User: The ribosomal silencing factor RsfS presents a mixed site, with hydrophobic side chains beside aspartates and exposed loop backbone. How can an antibody cover the greasy parts while satisfying the polar ones?

Target: MDVMMTAEEQARRIAQALEDCKGTDVKVYDVRGKSALADFYVVATGAAAPHLKALIAASQRAMKEAGVASYRTSGDPESGWIVVDYIDVIVHVFSPEARAYYALEKLWV

Starting Fv: VH: EVQLVESGGGLVQPGGSLRLSCAASGYQEEDSYMNWVRQAPGKGLEWVGMIKYHEDRQRYNQKFKDRFTISVDKSKNTLYLQMNSLRAEDTAVYYCARTLFIEFPFEIWYWGQGTLVTVSS VL: DIQMTQSPSSLSASVGDRVTITCRASKTISGGLAWYQQKPGKAPKLLIYSSTYIESGVPSRFSGSGSGTDFTLTISSLQPEDFATYYCQQGGLTPATFGQGTKVEIK

Computed backbone of the complex, before any changes:
């Protein structure tokens, strides 16, 4: 079966899943030519560690349905930062404090 | 522990081509972000590009994109750098290297010992 | 490309001295920065990742600090085995780039 979604379509699908799971301030960044690791980043805020886990699980379900498994998950919900690499798209979920502190989005604007 | 062994360096004339190999052991290929980095004699380090080994998905320093190609042979657990249209400024020690973390700017954790490429007439 | 400028380009110091090497990025780099040690004829070795975290097996006399555009590697008490060239590196924006290096010589 030939299931082909572009990186942009993947990022939008993940963003929708995160919003449906009550992620806040969900942003999609086109980082082609800016990042060495991916074509798109999706960033979202969760309220606490259990919510960060739920957001990641929502993204995993959305990508599993599309036939894309995560290649690597890093980070710790208790640290307030989890990262998932979906090959062409990387997802960052943060607590509000971690998002403000690391300010990674400044790299991409 | 990961071991990375580069080979295929040597003397080549300007305009020529060369393929470097990096034999890797001691890691699971699905978790690997593999890089090529070069160092001209007496100079600093320069990132050439990387590959997400599991998907055979390459990302290049734009400086090299037209002339250099990164690939893998998963059955041999071997990374390649194909270099074409070589110039004198491509003379360098070429390292293969593995990246582990992605939550921060990526860092290179394991380096091979390098293979020397000399481009001269 | 983000230019990484190290200072000084070289230095000489005595065993026991505190040594400070700086790295300046031409643009704000969020998150972290890596520091590598390279001895002659050898491959680089990771010392510090994400600006401040010390790699396993690296002596505690090494520390990193800084954010934004300005970063520092400190060796609190220089040892004879610390003779090497040190490089900073950013990987947050493509291409990944390295500083030009700082050569540390022991008197």
């Amino acid at each position: 079966m030939d299931v082909m979604m572009t990186a942009e379509e993947q990022a939008r699908r993940i963003a929708q899943a995160l919003e449906d799971c009550k992620g806040t301030d969900v942003k999609v960044y086109d980082v082609r030519g800016k990042s060495a690791l991916a074509d798109f980043y999706v960033v979202a805020t969760g309220a606490a560690a259990p919510h960060l886990k739920a957001l990641i699980a929502a993204s995993q379900r959305a990508m599993k349905e599309a036939g894309v498994a995560s290649y690597r998950t890093s980070g710790d919900p208790e640290s307030g930062w989890i990262v998932v690499d979906y090959i062409d798209v990387i997802v960052h979920v943060f607590s509000p404090e971690a998002r403000a502190y690391y300010a990674l989005e400044k790299l991409w604007v | 522990e990961v071991q990375l062994v580069e080979s295929g360096g040597g003397l080549v004339q300007p305009g020529g081509s060369l393929r470097l190999s990096c034999a890797a052991s001691g890691y699971q290929e699905e978790d690997s972000y593999m890089n090529w980095v070069r160092q001209a004699p007496g100079k600093g380090l320069e990132w050439v590009g990387m590959i997400k080994y599991h998907e055979d998905r390459q990302r290049y320093n734009q400086k090299f994109k037209d002339r250099f190609t990164i690939s893998v042979d998963k059955s041999k657990n071997t990374l390649y750098l194909q270099m074409n249209s070589l110039r004198a400024e491509d003379t360098a020690v070429y390292y293969c290297a593995r990246t582990l973390f992605i939550e921060f700017p990526f860092e290179i954790w394991y380096w091979g010992q390098g293979t020397l490429v000399t481009v001269s007439s | 490309d983000i230019q990484m400028t190290q200072s000084p380009s070289s230095l000489s110091a005595s065993v026991g001295d505190r040594v400070t090497i700086t790295c300046r990025a031409s643009k704000t780099i969020s998150g972290g920065l890596a520091w590598y040690q390279q001895k002659p004829g050898k491959a680089p070795k990771l010392l510090i990742y994400s600006s401040t975290y010390i790699e396993s097996g690296v002596p505690s006399r090494f520390s990193g600090s800084g954010s934004g555009t300005d970063f520092t590697l400190t060796i609190s008490s220089l040892q004879p085995e610390d003779f090497a060239t040190y490089y900073c590196q950013q990987g947050g924006l493509t291409p990944a780039t390295f500083g030009q290096g700082t050569k540390v010589e022991i008197k």

Expert: Every complex described here is modeled, so the outcomes are predictions rather than measurements. Numbering is sequential along each chain.

Initially, heavy CDR2 supplies positive charges to target D39, D85 and D88, heavy CDR3 covers target L37, W81 and V83, and light CDR3 lies along the target's G33 to A36 loop.

User: What does heavy R59->N/light S30->V do?

Expert: Predicted binding is greatly reduced. Heavy R59 forms salt bridges with target D39 and D88, and light S30 hydrogen-bonds to the target A103 backbone. The variant has no reliable pose, but losing either the charge or the hydroxyl could be costly.

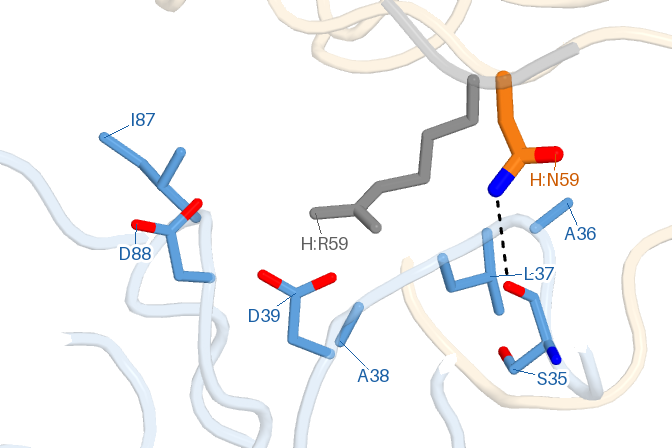
Heavy R59->N near target L37, D39 and D88, with the old side chain gray, the new one orange and target residues blue. The close-ups each come from a single predicted structure, whose polar contacts are dashed; the discussion ignores those that don't recur across predictions.

User: And light S30->K/light T94->Y?

Expert: This is expected to be a far weaker binder than the start. Light T94 fits against target G33 through A36, sharing a backbone hydrogen bond with target K34. Tyrosine may crowd that loop, although the placement is uncertain and the lysine could contribute.

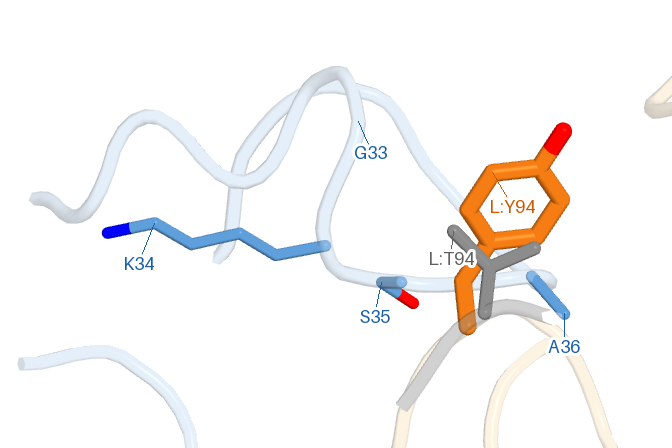
Light T94->Y overlaid on the earlier pose, beside target G33 to A36.

User: What about heavy R59->K/light I29->L?

Expert: Predicted affinity is much lower. Light I29 only grazes target L107, whereas heavy R59 bonds to the target L37 backbone as well as the aspartates. Lysine may not reproduce arginine's spread of hydrogen bonds, but no dependable structure confirms this.

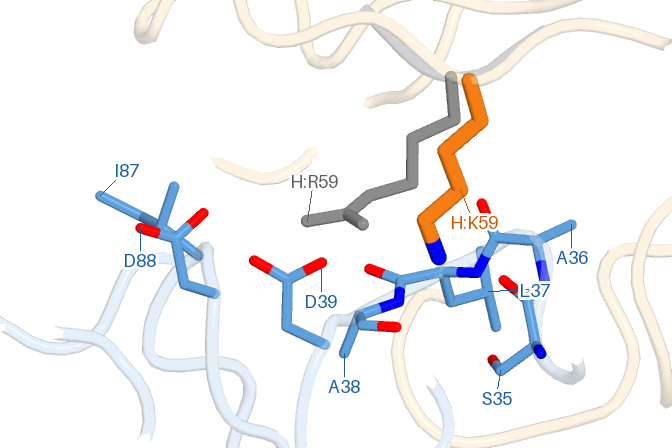
Heavy R59->K overlaid on the earlier pose, near target L37, D39 and D88.

User: How does heavy F106->S/light T94->L fare?

Expert: Predicted binding falls far below the start. Heavy F106 rests on target A36 and L37, next to the stretch light T94 touches. The new geometry is unresolved; serine could uncover hydrophobic surface while leucine crowds the loop.

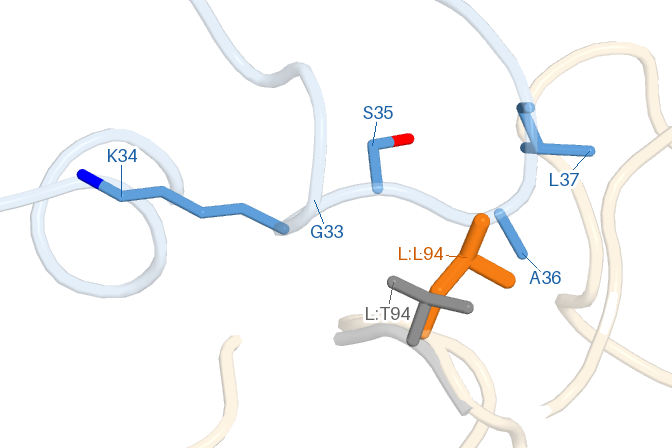
Light T94->L overlaid on the earlier pose, beside target G33 to L37.

User: And heavy E103->I/light T94->V?

Expert: Predicted affinity is lower. Heavy I103 still touches target W81 but loses glutamate's hydrogen bond to target S74 and contact with V83. Light V94 keeps the backbone bond but leaves target G33. Packing of heavy W47 on target A36, and of heavy R59 and F106 on target L37, also disappears, suggesting a less snug loop despite some new contacts.

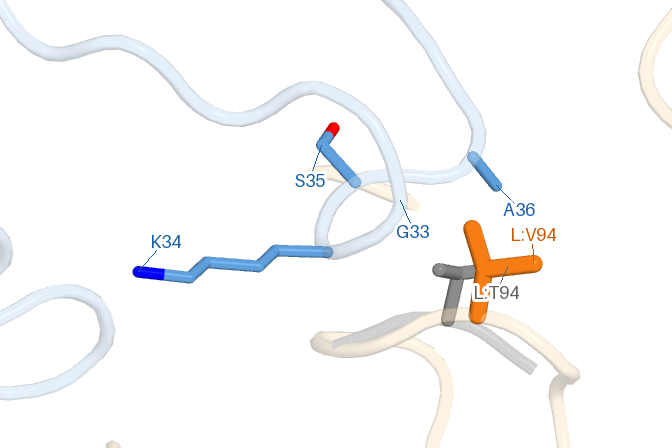
Light T94->V beside target G33 to A36.

User: What comes of heavy Y33->K/heavy F106->M?

Expert: A much weaker binder is expected. Heavy Y33 hydrogen-bonds to target D85, and heavy F106 covers target L37. Flexible chains may replace those rings poorly, though the model cannot place this design reliably.

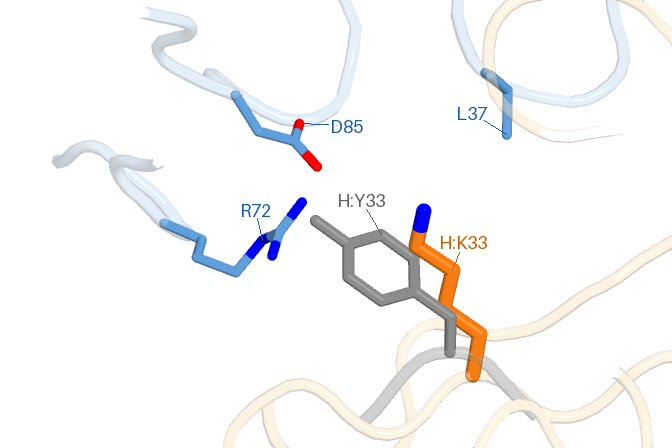
Heavy Y33->K near target L37, R72 and D85.

User: What about heavy I102->S/light T94->W?

Expert: Predicted binding is sharply reduced, with no trustworthy pose. Serine probably sacrifices the packing of heavy I102 against target L37, V83 and D85, and tryptophan may be too large for threonine's place.

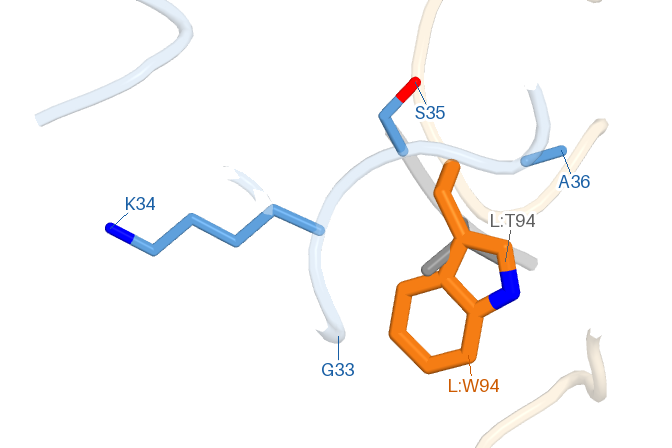
Light T94->W beside target G33 to A36.

User: And heavy F101->W/light T94->L?

Expert: Predicted affinity is far lower, and the arrangement is uncertain. Heavy F101 only brushes target R72 here. Every design enlarging light T94 fares badly, which suggests limited room, but each carries another substitution.

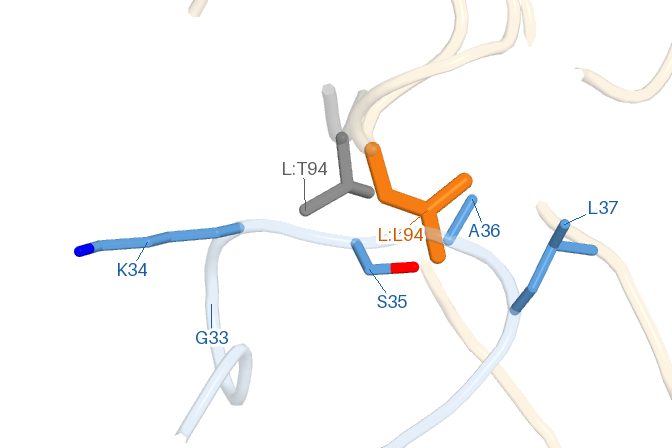
Light T94->L superposed on the earlier pose, along target G33 to L37.

User: How about heavy Y33->H/heavy R59->W?

Expert: It is expected to be a much weaker binder, so the start remains the current lead. No convincing complex emerges. Histidine may fall short of target D85, and tryptophan cannot replace the salt bridges to target D39 and D88.

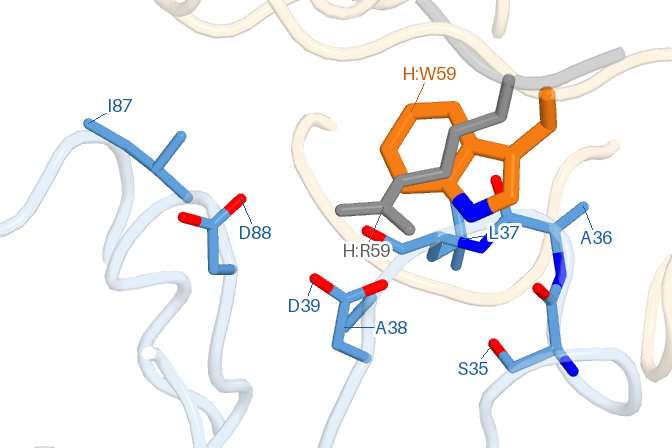
Heavy R59->W overlaid on the earlier pose, near target D39 and D88.

User: What does heavy R57->K/heavy E103->I do?

Expert: Predicted binding is improved, and this becomes the current lead. Heavy K57 preserves the contact with target I87 and salt bridge to D88. Heavy I103 gives up target S74 and V83 but stays against W81, where a nonpolar group may be easier to bury than a carboxylate. The contacts alone do not explain the gain. Since heavy E103->I also appears in the losing design with light T94->V, the accompanying substitution evidently matters.

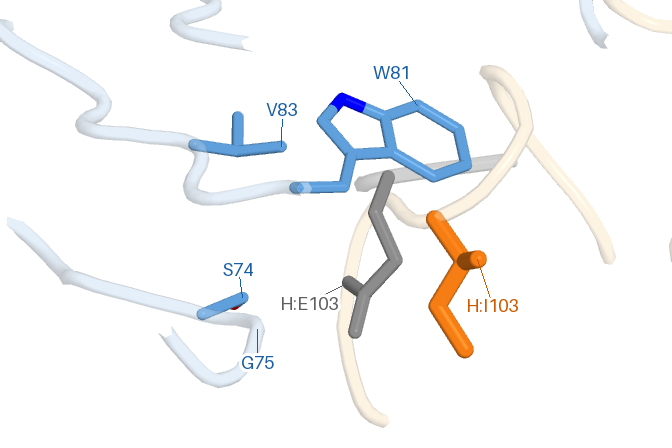
Heavy E103->I near target S74, W81 and V83.

User: And heavy F106->L/light G31->Y on that background?

Expert: Predicted affinity is much higher, so both substitutions join the current lead. Heavy L106 retains contact with target L37. Light G31 scarcely reaches target Y102, whereas tyrosine lies against target Y101. Elsewhere, heavy F101 gains target V84 and I90, and heavy I103 gains target F94. Broader hydrophobic burial plausibly explains the result, though neither substitution can take sole credit.

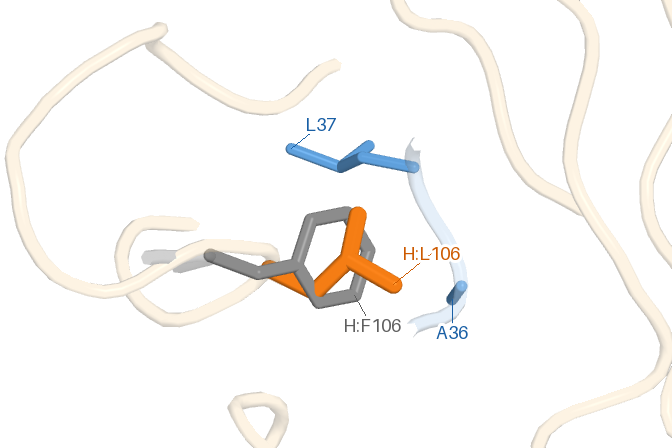
Heavy F106->L beside target A36 and L37.

User: What about heavy F101->Q/heavy I103->S?

Expert: Against the current lead, predicted binding is greatly reduced. In that lead, heavy F101 nestles among target L37, R72, S74, V83, V84, D85 and I90, while heavy I103 meets target W81, F94 and Y102. Both polar replacements hardly touch the target. Heavy F104 shifts onto target Y41, W81 and H92, apparently without compensating.

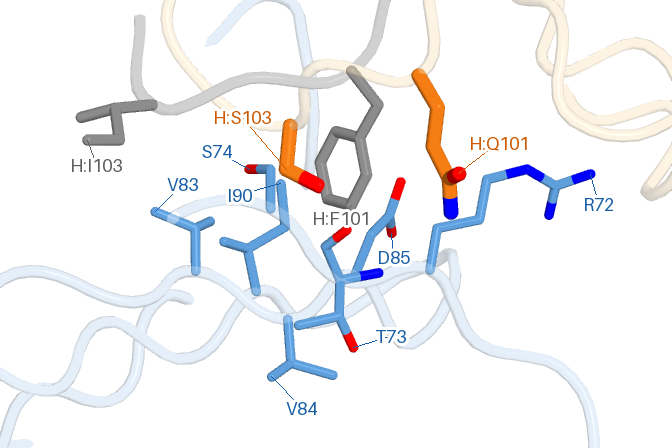
Heavy F101->Q/heavy I103->S near target R72, V83 and I90, with the old binder overlaid on the new pose.

User: How does heavy E55->D/light G92->V fare?

Expert: It is expected to be a far weaker binder. Heavy E55 touches target Y71 and I87; the shorter aspartate reaches only I87. Light V92 makes fuller contact with target L107 than glycine does, yet heavy K52 loses packing on target Y71 and D85, and heavy W47 leaves target A36. Either substitution might unseat the interface.

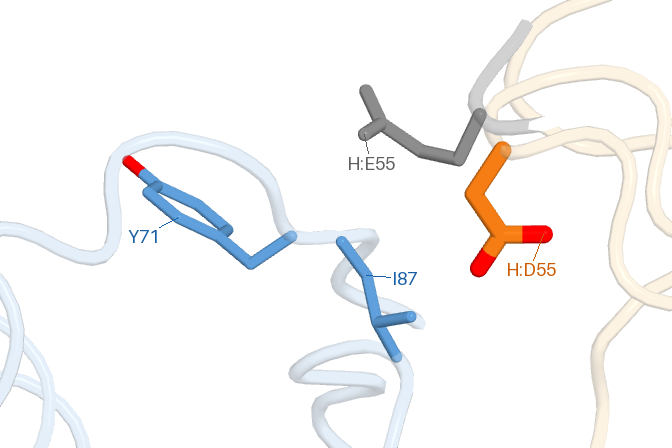
Heavy E55->D beside target Y71 and I87.

User: And heavy F101->N/light L93->S?

Expert: Predicted affinity drops steeply. Light L93 lies against target K34 and L107, and heavy F101 covers the target's strands. Smaller polar groups probably forfeit that packing, although no credible pose is available.

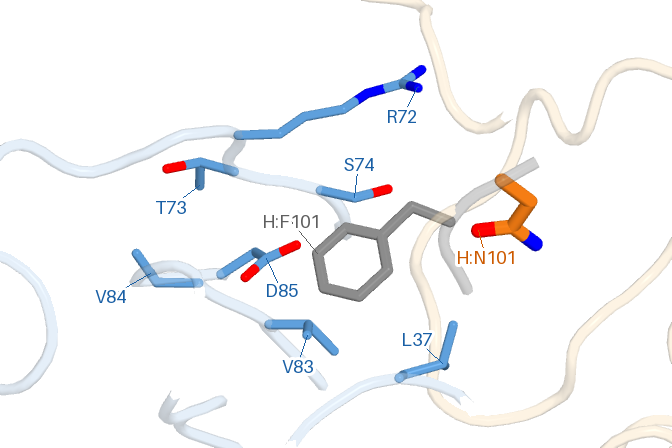
Heavy F101->N near target L37, R72 and V83.

User: What comes of heavy S32->G/light S30->R?

Expert: Predicted binding is much reduced, and the placement is doubtful. In the current lead, the heavy S32 backbone bonds to target Y71, and light S30 bonds to the target Y102 backbone. Glycine could loosen its loop, while arginine may be too long for serine's role.

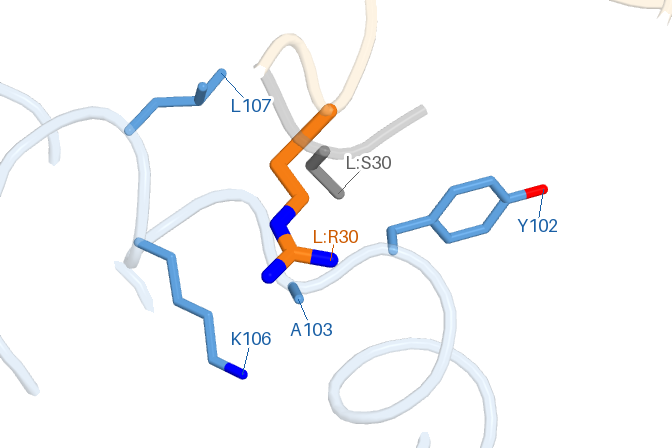
Light S30->R near target Y102, A103, K106 and L107.

User: How about heavy H54->S/heavy F101->K?

Expert: A far weaker binder is expected. Heavy H54 bonds to target Y71 through its backbone, which serine could preserve. Putting lysine among hydrophobic residues and near target R72 seems the likelier cost, but the complex is too uncertain to tell.

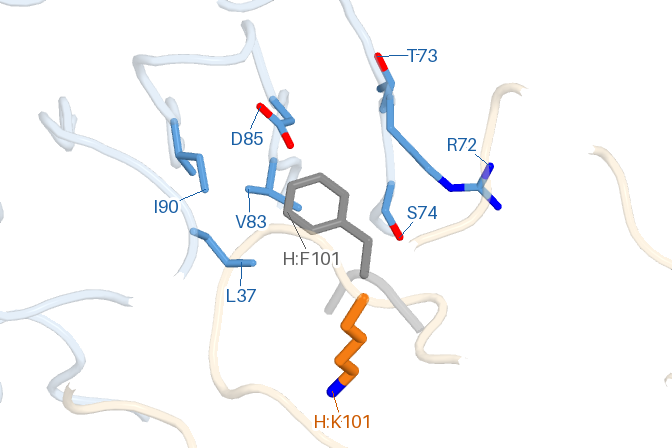
Heavy F101->K overlaid on the earlier pose, near target R72, V83 and I90.

User: And heavy F101->Y/heavy P105->V?

Expert: Predicted affinity is much lower. The tyrosine keeps only target S74 and D85 as packing partners, and heavy V105 largely loses proline's contact with target L37. Heavy S32, Y33 and K52 lose contacts with target Y71, although heavy E55 gains a salt bridge to target R72. The hydroxyl may resist burial, or removing proline may reshape the loop.

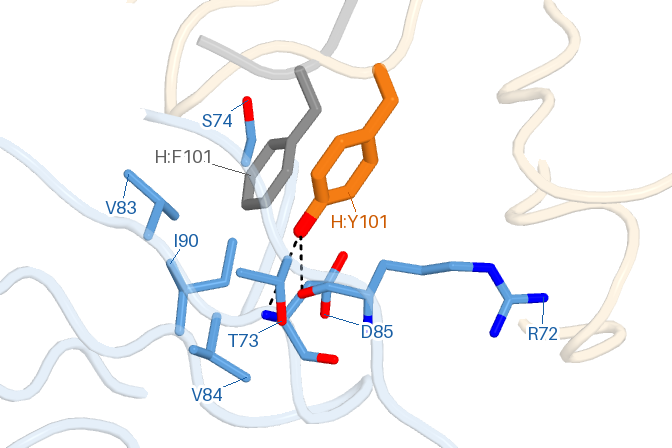
Heavy F101->Y near target S74, V83, D85 and I90.

User: Which design is best overall?

Expert: The one carrying heavy R57->K/heavy E103->I/heavy F106->L/light G31->Y. Its modeled interface is confident, and it is expected to be a much stronger binder than the start.

Final Fv: VH: EVQLVESGGGLVQPGGSLRLSCAASGYQEEDSYMNWVRQAPGKGLEWVGMIKYHEDKQRYNQKFKDRFTISVDKSKNTLYLQMNSLRAEDTAVYYCARTLFIIFPLEIWYWGQGTLVTVSS VL: DIQMTQSPSSLSASVGDRVTITCRASKTISYGLAWYQQKPGKAPKLLIYSSTYIESGVPSRFSGSGSGTDFTLTISSLQPEDFATYYCQQGGLTPATFGQGTKVEIK

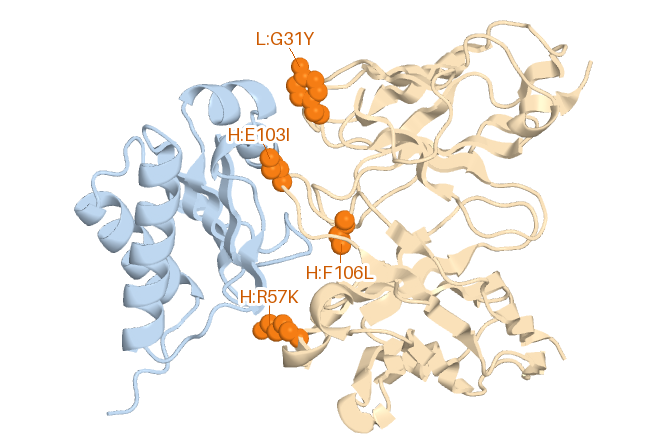
The whole final complex, with the target pale blue, the binder pale orange and side chains differing from the start as orange spheres.

User: What does this target want from a binder?

Expert: The predictions favor a hydrophobic center: phenylalanine at heavy 101 over target V83, V84 and I90, isoleucine at heavy 103 against target W81 and F94, and heavy P105 and L106 on target L37. Light Y31 and L93 extend the packing to the target's helices.

Around that center, they favor heavy K52, K57 and R59 facing the target's aspartates, heavy Y33 hydrogen-bonding to target D85, heavy E55 reaching target Y71, and small hydroxyl-bearing residues at light 30 and 94.

They disfavor polar replacements in the hydrophobic center, extra bulk at light 94, and replacing heavy R59, even with lysine. Because the substitutions come in pairs, each single-position preference remains an inference.